A nanobody against tRNA 2-thiouridine synthesizing protein D

The nanobody covers a largely helical surface of tRNA 2-thiouridine synthesizing protein D from Umboniibacter, where acidic and aliphatic side chains lie close together, bordered by loops and a short stretch of strand. All structures here are computed, and every verdict on binding comes from a prediction rather than a measurement.

The target sequence, possibly one domain of the protein, is: MKFSLLISCAPQLSEMHHNALSFAQAVLDSGHTLESVFFWGEGTSTALKTSVSPRDEHDAATLWRDIAALGGTDLNVCIASATRRGILNKSEAKRHDLPDATVASGFNIVGLGALIEAELSADRVVRF

The starting nanobody is: EVQLVESGGGLVQAGGSLRLSCAASGFTLRDIPAYWYRQAPGKEREWVAAIMVSGWTKYADSVKGRFTISRDNSKNTVYLQMNSLKPEDTAVYYCNVMRYIEGGEKEYYWGQGTQVTVSS

Here is the predicted structure of the unmutated complex.
Amino acid sequence: MKFSLLISCAPQLSEMHHNALSFAQAVLDSGHTLESVFFWGEGTSTALKTSVSPRDEHDAATLWRDIAALGGTDLNVCIASATRRGILNKSEAKRHDLPDATVASGFNIVGLGALIEAELSADRVVRF
Amino acid sequence: EVQLVESGGGLVQAGGSLRLSCAASGFTLRDIPAYWYRQAPGKEREWVAAIMVSGWTKYADSVKGRFTISRDNSKNTVYLQMNSLKPEDTAVYYCNVMRYIEGGEKEYYWGQGTQVTVSS
């Protein structure tokens, strides 16, 4: 069965984000396909390159990269939400005369079209 | 710059055990996934085991219950403990890691491999 996730909650501020990670792991452990994860609203903070965690904990971006590495999952970030929160890819950083991208490795900044494609392609879309 | 060196291979009788090591240099294994693959003569390279950054492990059905992947971050090394070895486990074993680079692209690094031979 093909799943995609929509995530609007911040990793540091919500147990719901932890539930999303657990759900994604369960999808892959059950032999299902996790096609994409779409981060929007406060969920986009997951993809902020400068977000760090204590050394004895893994940050959410690292855990999502694990999921992507195992499942072949796209990690997509809403461009409007990202820009508003200072999460920029290289081309957007250059457009604003900034020295470097702020989006974490493994995450793609995308428009609404990617969400629509995920909803049309997936058997289930689960919101967190 | 990035280098992976496998060791611990050899000749062993069926039912025996070996422990493979993959020592990394030029980068830190703590924050990236690591994999073991193998290639028997005349066959395509096949995935054997994976260990994720979080410690989440996965195994090919053919080795499940006999092989264990692990990581020691203090030694920057990944291990494959192989128990109950069978002649069909005979192959060159490769360590592999994947790193994300800019723009979501993936970069894969391979070791040179270590030979494992299981005699009947």

Numbering is sequential along each chain, not by an antibody scheme, and all substitutions are in the binder. At the start, its CDR2 (M52, V53, S54, W56, K58) meets the target around D29, D66 and L70. Its CDR3 (M98, Y100, E102) reaches the target's R65, A69, K90, S105 and G106.

In the first round, M52→I + W56→L + K58→I ranks far worse than the starting design. Originally, M52 rests on the target's D66 and L70, W56 spans Q25, L28, I67 and L70 while hydrogen bonding to D29, and K58 forms a salt bridge with D29. The aliphatic replacements can make neither polar interaction, which may matter, but the variant has no reliable placement and the causes cannot be separated.

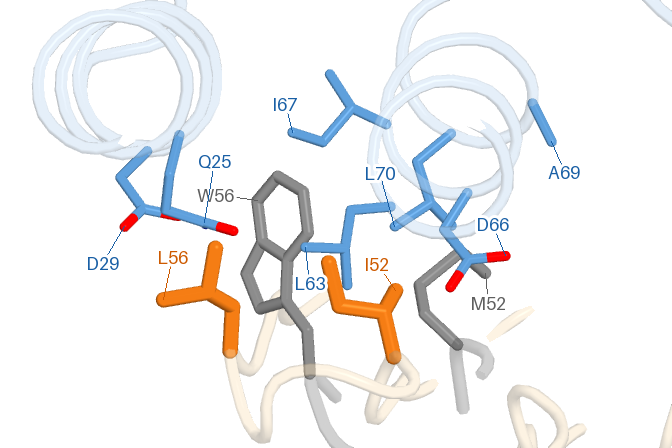
W56→L and M52→I near the target's D29, D66 and L70, with old side chains in gray, new ones in orange and target residues in blue. Only one of the repeated predictions is pictured each time, with dashes for its possible hydrogen bonds; the text goes by what most predictions agree on, which may be fewer bonds.

Y35→H + K58→L is predicted to bind much more weakly. The binder's Y35 only grazes the target's A69, whereas K58 pairs with D29 and lies against L70. Leucine keeps the hydrocarbon but discards the charge, a plausible cost, though the pose is too uncertain to tell.

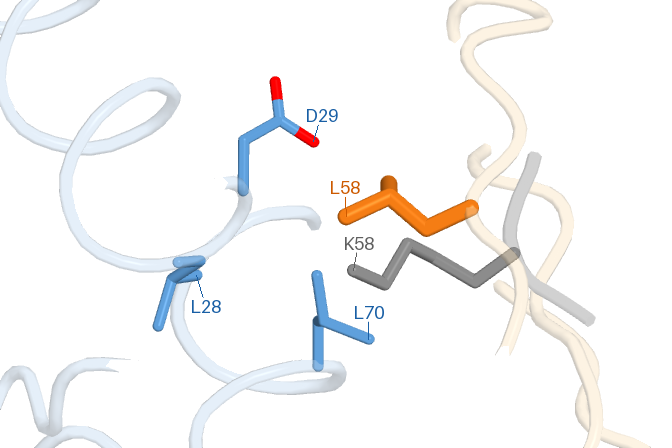
K58→L beside the target's L28, D29 and L70.

S54→H + Y100→N brings a large predicted loss, with no dependable pose. The binder's S54 hydrogen bonds to the target's D66 through both backbone and hydroxyl, and Y100 lies over R65, S105 and G106. Enlarging the first or shrinking the second could be responsible.

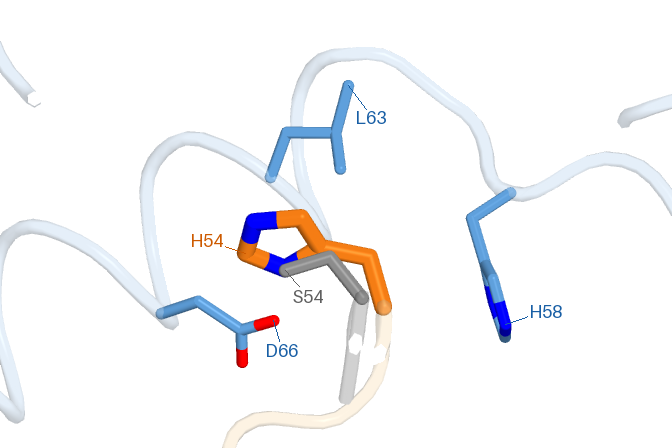
S54→H with the target's H58, L63 and D66.

Y100→R alone underperforms badly in silico. The complex is no longer modelled with confidence. Arginine replaces a flat ring with a flexible, positive side chain, presumably a poor neighbor for the target's R65.

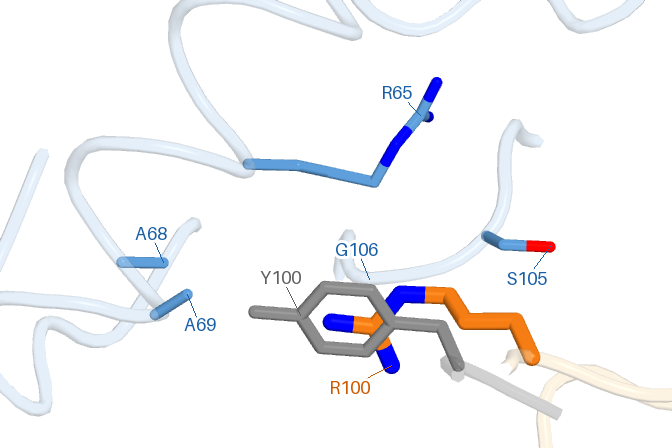
Y100→R, overlaid on the earlier design's pose, near the target's R65, S105 and G106.

P33→N + S54→L + G103→R ranks far worse and finds no convincing pose. The binder's P33 just brushes the target's D66 and A69, and G103 brushes N108. Leucine removes a hydroxyl bonded to D66, while replacing proline and glycine may alter two loops, so blame remains open.

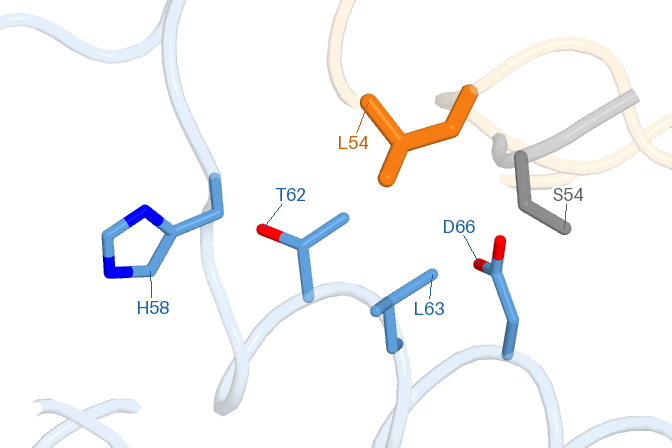
S54→L among the target's H58, T62, L63 and D66.

With P33→A by itself, the predicted loss is again large and the placement unresolved. Proline's faint contacts with the target's D66 and A69 do not explain this. It may help shape CDR1 in the starting design.

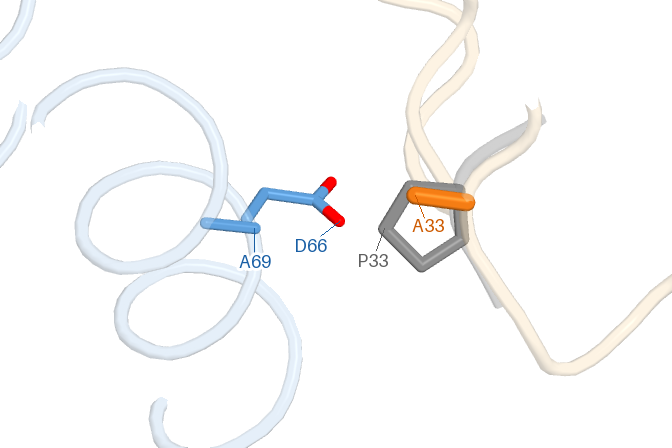
P33→A next to the target's D66 and A69.

M98→L + G104→N ranks level with the starting design. Leucine touches the target's A69 just as methionine does. Asparagine turns glycine's glancing approach to the target's G106 and N108 into real contact, including a hydrogen bond to N108. An added bond evidently need not improve the ranking, and the pair is not kept.

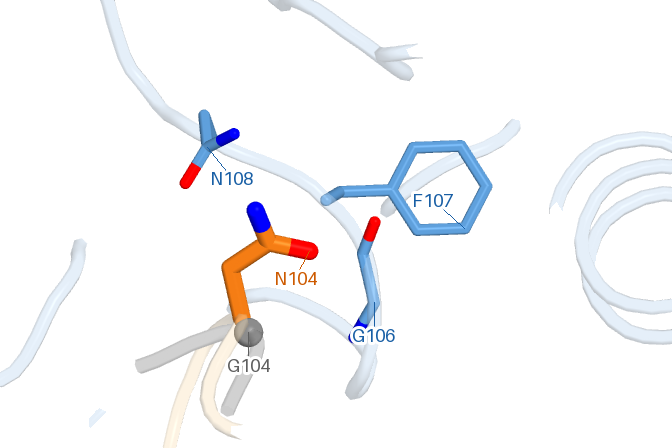
G104→N alongside the target's G106, F107 and N108.

P33→R + Y100→N is predicted to bind far worse. It puts a long, charged residue where proline skims the target's A69, and removes the ring that covers R65, S105 and G106. Each position has already proved sensitive alone, and no trustworthy pose distinguishes their effects here.

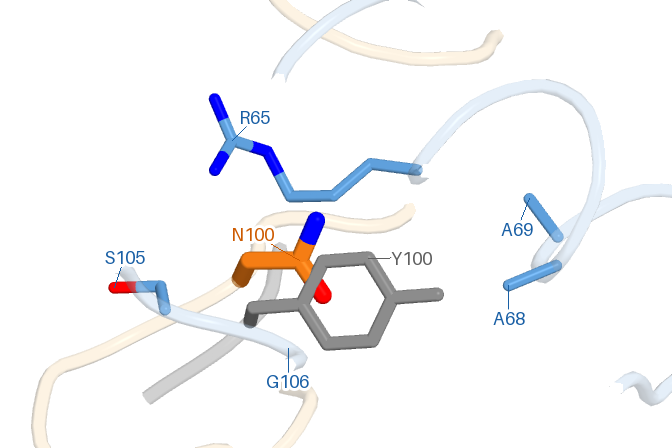
Y100→N, overlaid on the earlier design's pose, near the target's R65, S105 and G106.

Y100→L underperforms the starting design in silico. Leucine loses tyrosine's contact with the target's R65 and scarcely reaches S105 and G106. Together with the arginine result, this suggests that the shallow patch suits a broad aromatic face, and that hydrophobicity alone is insufficient.

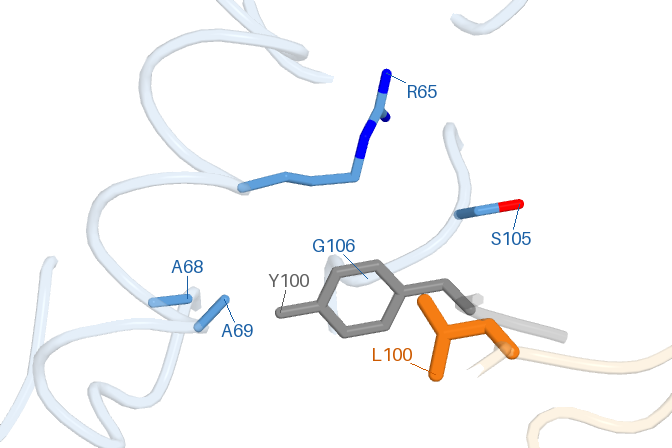
Y100→L facing the target's R65, S105 and G106.

K58→W gives a predicted loss, and its pose is uncertain. Tryptophan might cover the target's L70, but cannot reproduce lysine's salt bridge with D29. Like the isoleucine and leucine variants, it hints that this position needs a flexible, positive side chain.

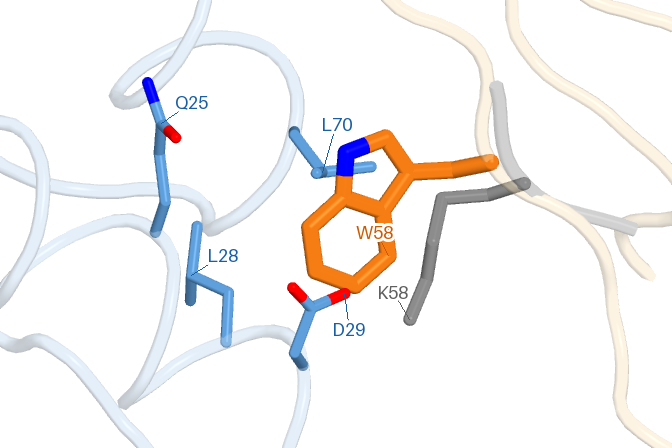
K58→W near the target's Q25, L28, D29 and L70.

T28→S + I32→F + K58→R ranks better and becomes the best design so far. Arginine preserves the salt bridge to the target's D29 and the contact with L70, while binder positions 28 and 32 make no lasting contact before or after. The binder's W56 gains the target's D66 but loses L28 and its hydrogen bond to D29, and V53 stops leaning on D66. These mixed changes do not clearly explain the gain, which belongs to the three substitutions together.

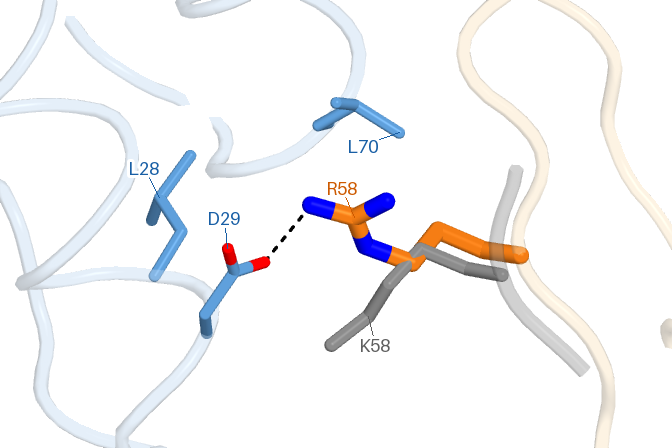
K58→R beside the target's L28, D29 and L70.

On this new background, S54→L is predicted to bind more weakly. Leucine reaches the target's H58, T62 and L63 and retains the backbone hydrogen bond to D66, but the side-chain bond is gone. The added contact apparently cannot repay that loss.

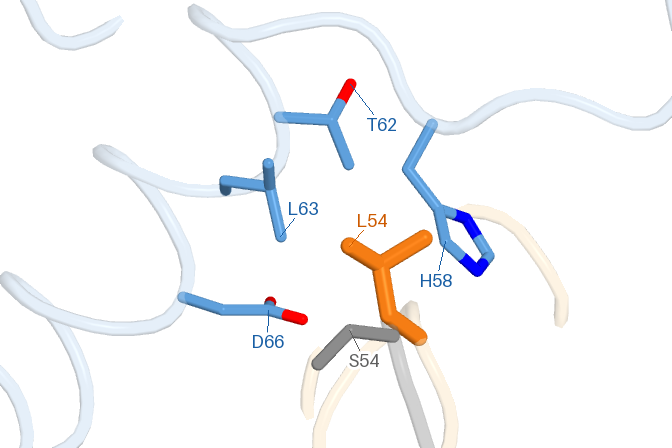
S54→L with the target's H58, T62, L63 and D66.

S54→G also ranks worse than the best design so far. Again only the backbone bond to the target's D66 survives, and a salt bridge gained between the binder's E102 and the target's K90 does not compensate. Since both a larger and a smaller residue lose ground, the serine hydroxyl is probably what counts.

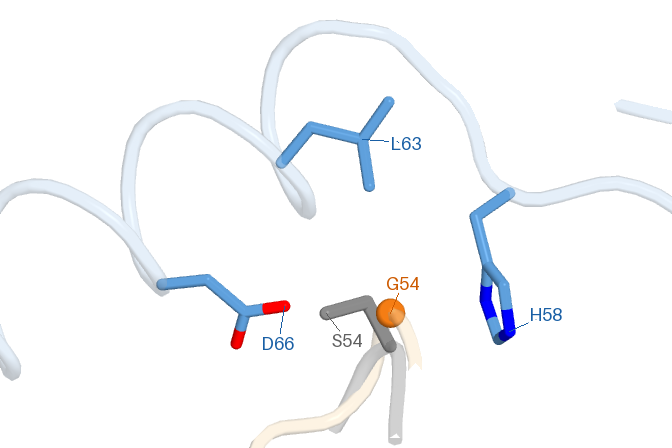
S54→G near the target's H58, L63 and D66.

M52→A outperforms the best design so far in silico and is carried forward. Alanine still touches the target's D66 and L70. Although the binder's W56 loses D66, its P33 now meets the target's A69, Y35 hydrogen bonds to the A69 backbone, and A50 reaches L70. The smaller side chain seems to let its neighbors settle closer to the helix.

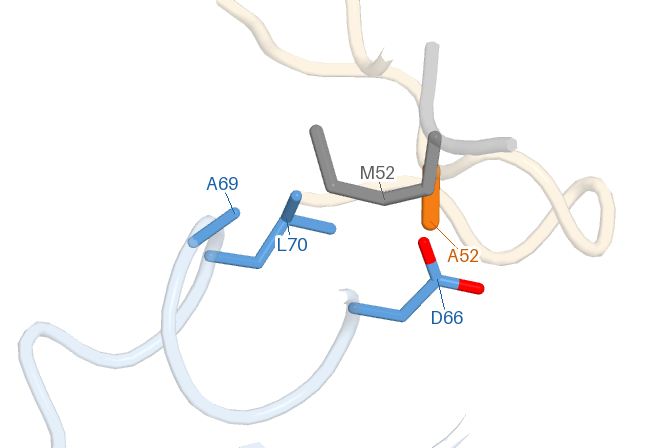
M52→A against the target's D66, A69 and L70.

P33→A + G104→L yields a predicted gain, and both substitutions are retained. Leucine rests against the target's G106 and N108, replacing glycine's backbone hydrogen bond to N108, while alanine has only slight contact with A69 and L70. The binder's S54 also gains the target's H58, and W56 regains D66. Since P33→A alone was a large predicted loss earlier, either leucine offsets it or the intervening substitutions have changed what position 33 tolerates.

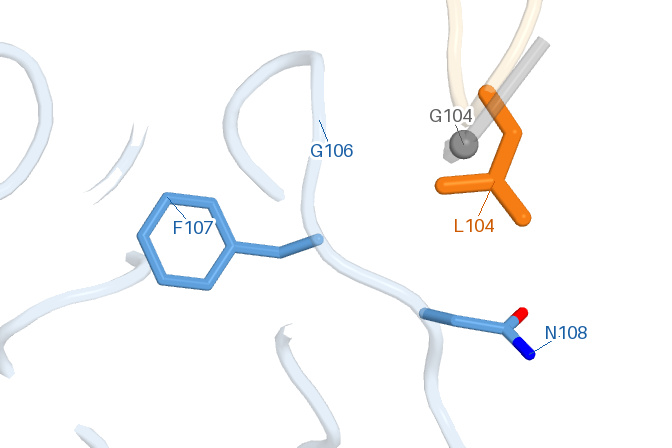
G104→L alongside the target's G106, F107 and N108.

V53→K + W56→F is predicted to bind far more weakly than the best design so far. In that design, W56 again touches the target's L28 and hydrogen bonds to D29. Phenylalanine keeps Q25, D29 and L70 but loses L28, D66, I67 and the bond, having a smaller ring and no donor. Lysine gives up valine's backbone bond to the target's D66 and most of its contact with T62. The binder's Y100 also loses the target's A68.

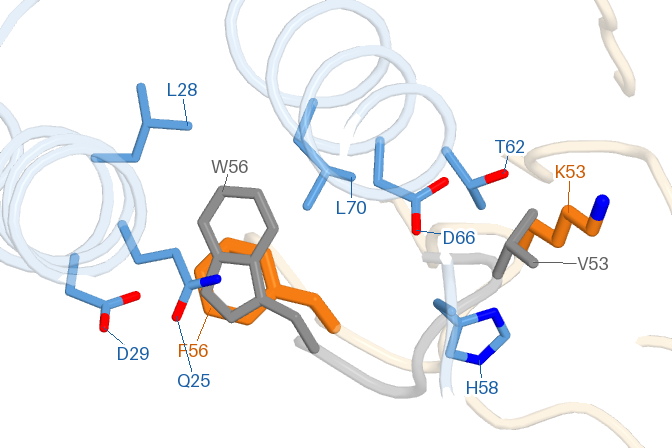
W56→F and V53→K among the target's Q25, D29, T62, D66 and L70.

V53→L + W56→L ranks far worse too. L53 keeps the backbone bond to the target's D66 but leaves T62, and L56 touches only Q25 and L70. The binder's A50 and Y100 lose the target's L70 and A68, respectively. The shrunken footprint points to tryptophan's importance, although position 56 is never changed alone.

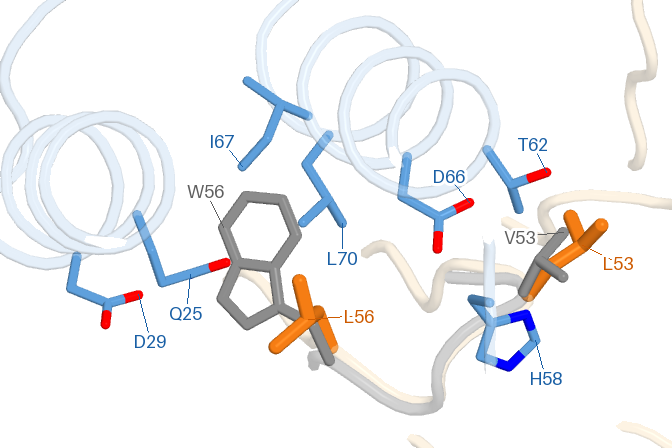
W56→L and V53→L among the target's Q25, D29, T62, I67 and L70.

L29→I + A52→M + L104→G underperforms in silico. Binder position 29 stays clear of the target, and glycine abandons most of leucine's contact with the target's G106 and N108. Methionine adds the target's A69, and the binder's Y100 gains backbone hydrogen bonds to A68 and A69. However, Y35, A50 and S54 lose their links to the target's A69, L70 and H58, respectively. This fits the idea that bulk at 52 holds neighbors away, without isolating it.

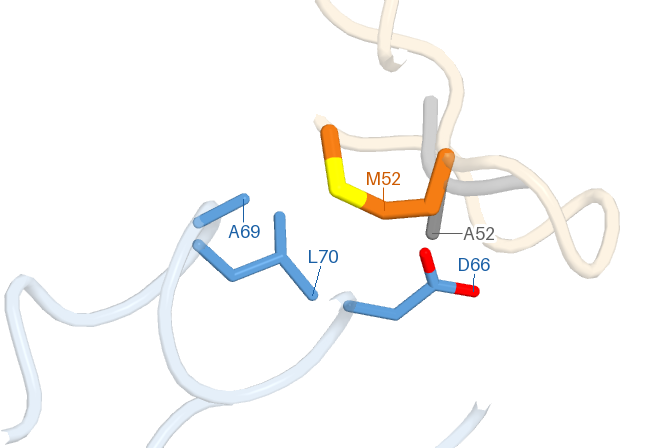
A52→M against the target's D66, A69 and L70.

The best design overall carries T28→S + I32→F + P33→A + M52→A + K58→R + G104→L. It ranks far better than the start, and its interface is modelled with confidence.

Its sequence is: EVQLVESGGGLVQAGGSLRLSCAASGFSLRDFAAYWYRQAPGKEREWVAAIAVSGWTRYADSVKGRFTISRDNSKNTVYLQMNSLKPEDTAVYYCNVMRYIEGLEKEYYWGQGTQVTVSS

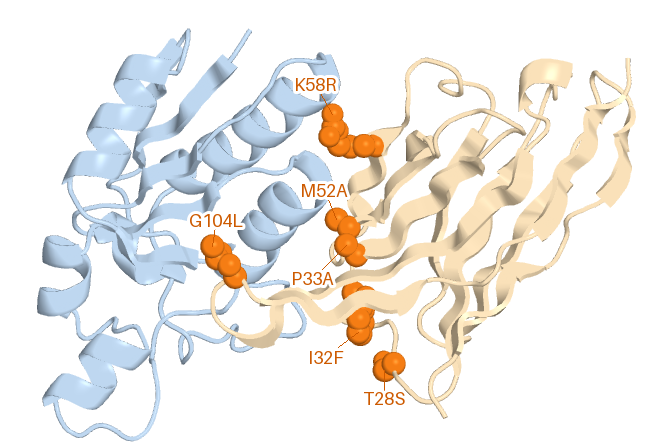
The final complex, with the target in pale blue, the binder in pale orange and side chains that differ from the start as orange spheres.

On this target, the predictions favor a close fit of CDR2 around D29, D66 and L70. In the binder, that means a small residue at 52, serine at 54 to bond with D66, and probably valine at 53 against T62 and tryptophan at 56 to span the helices and bond with D29. Position 58 appears to need a long, basic side chain, although in the final model arginine bonds to the backbone of the target's L28 and L70 instead of pairing with D29.

In CDR3, the predictions favor tyrosine at 100 over the target's R65, A68, S105 and G106, and, less certainly, leucine at 104 against G106 and N108. They argue against bulk at binder position 52, losing the hydroxyl at 54, smaller residues at 56, hydrophobic replacements at 58 and giving up the ring at 100. Alanine at 33 is supported only alongside the other retained substitutions.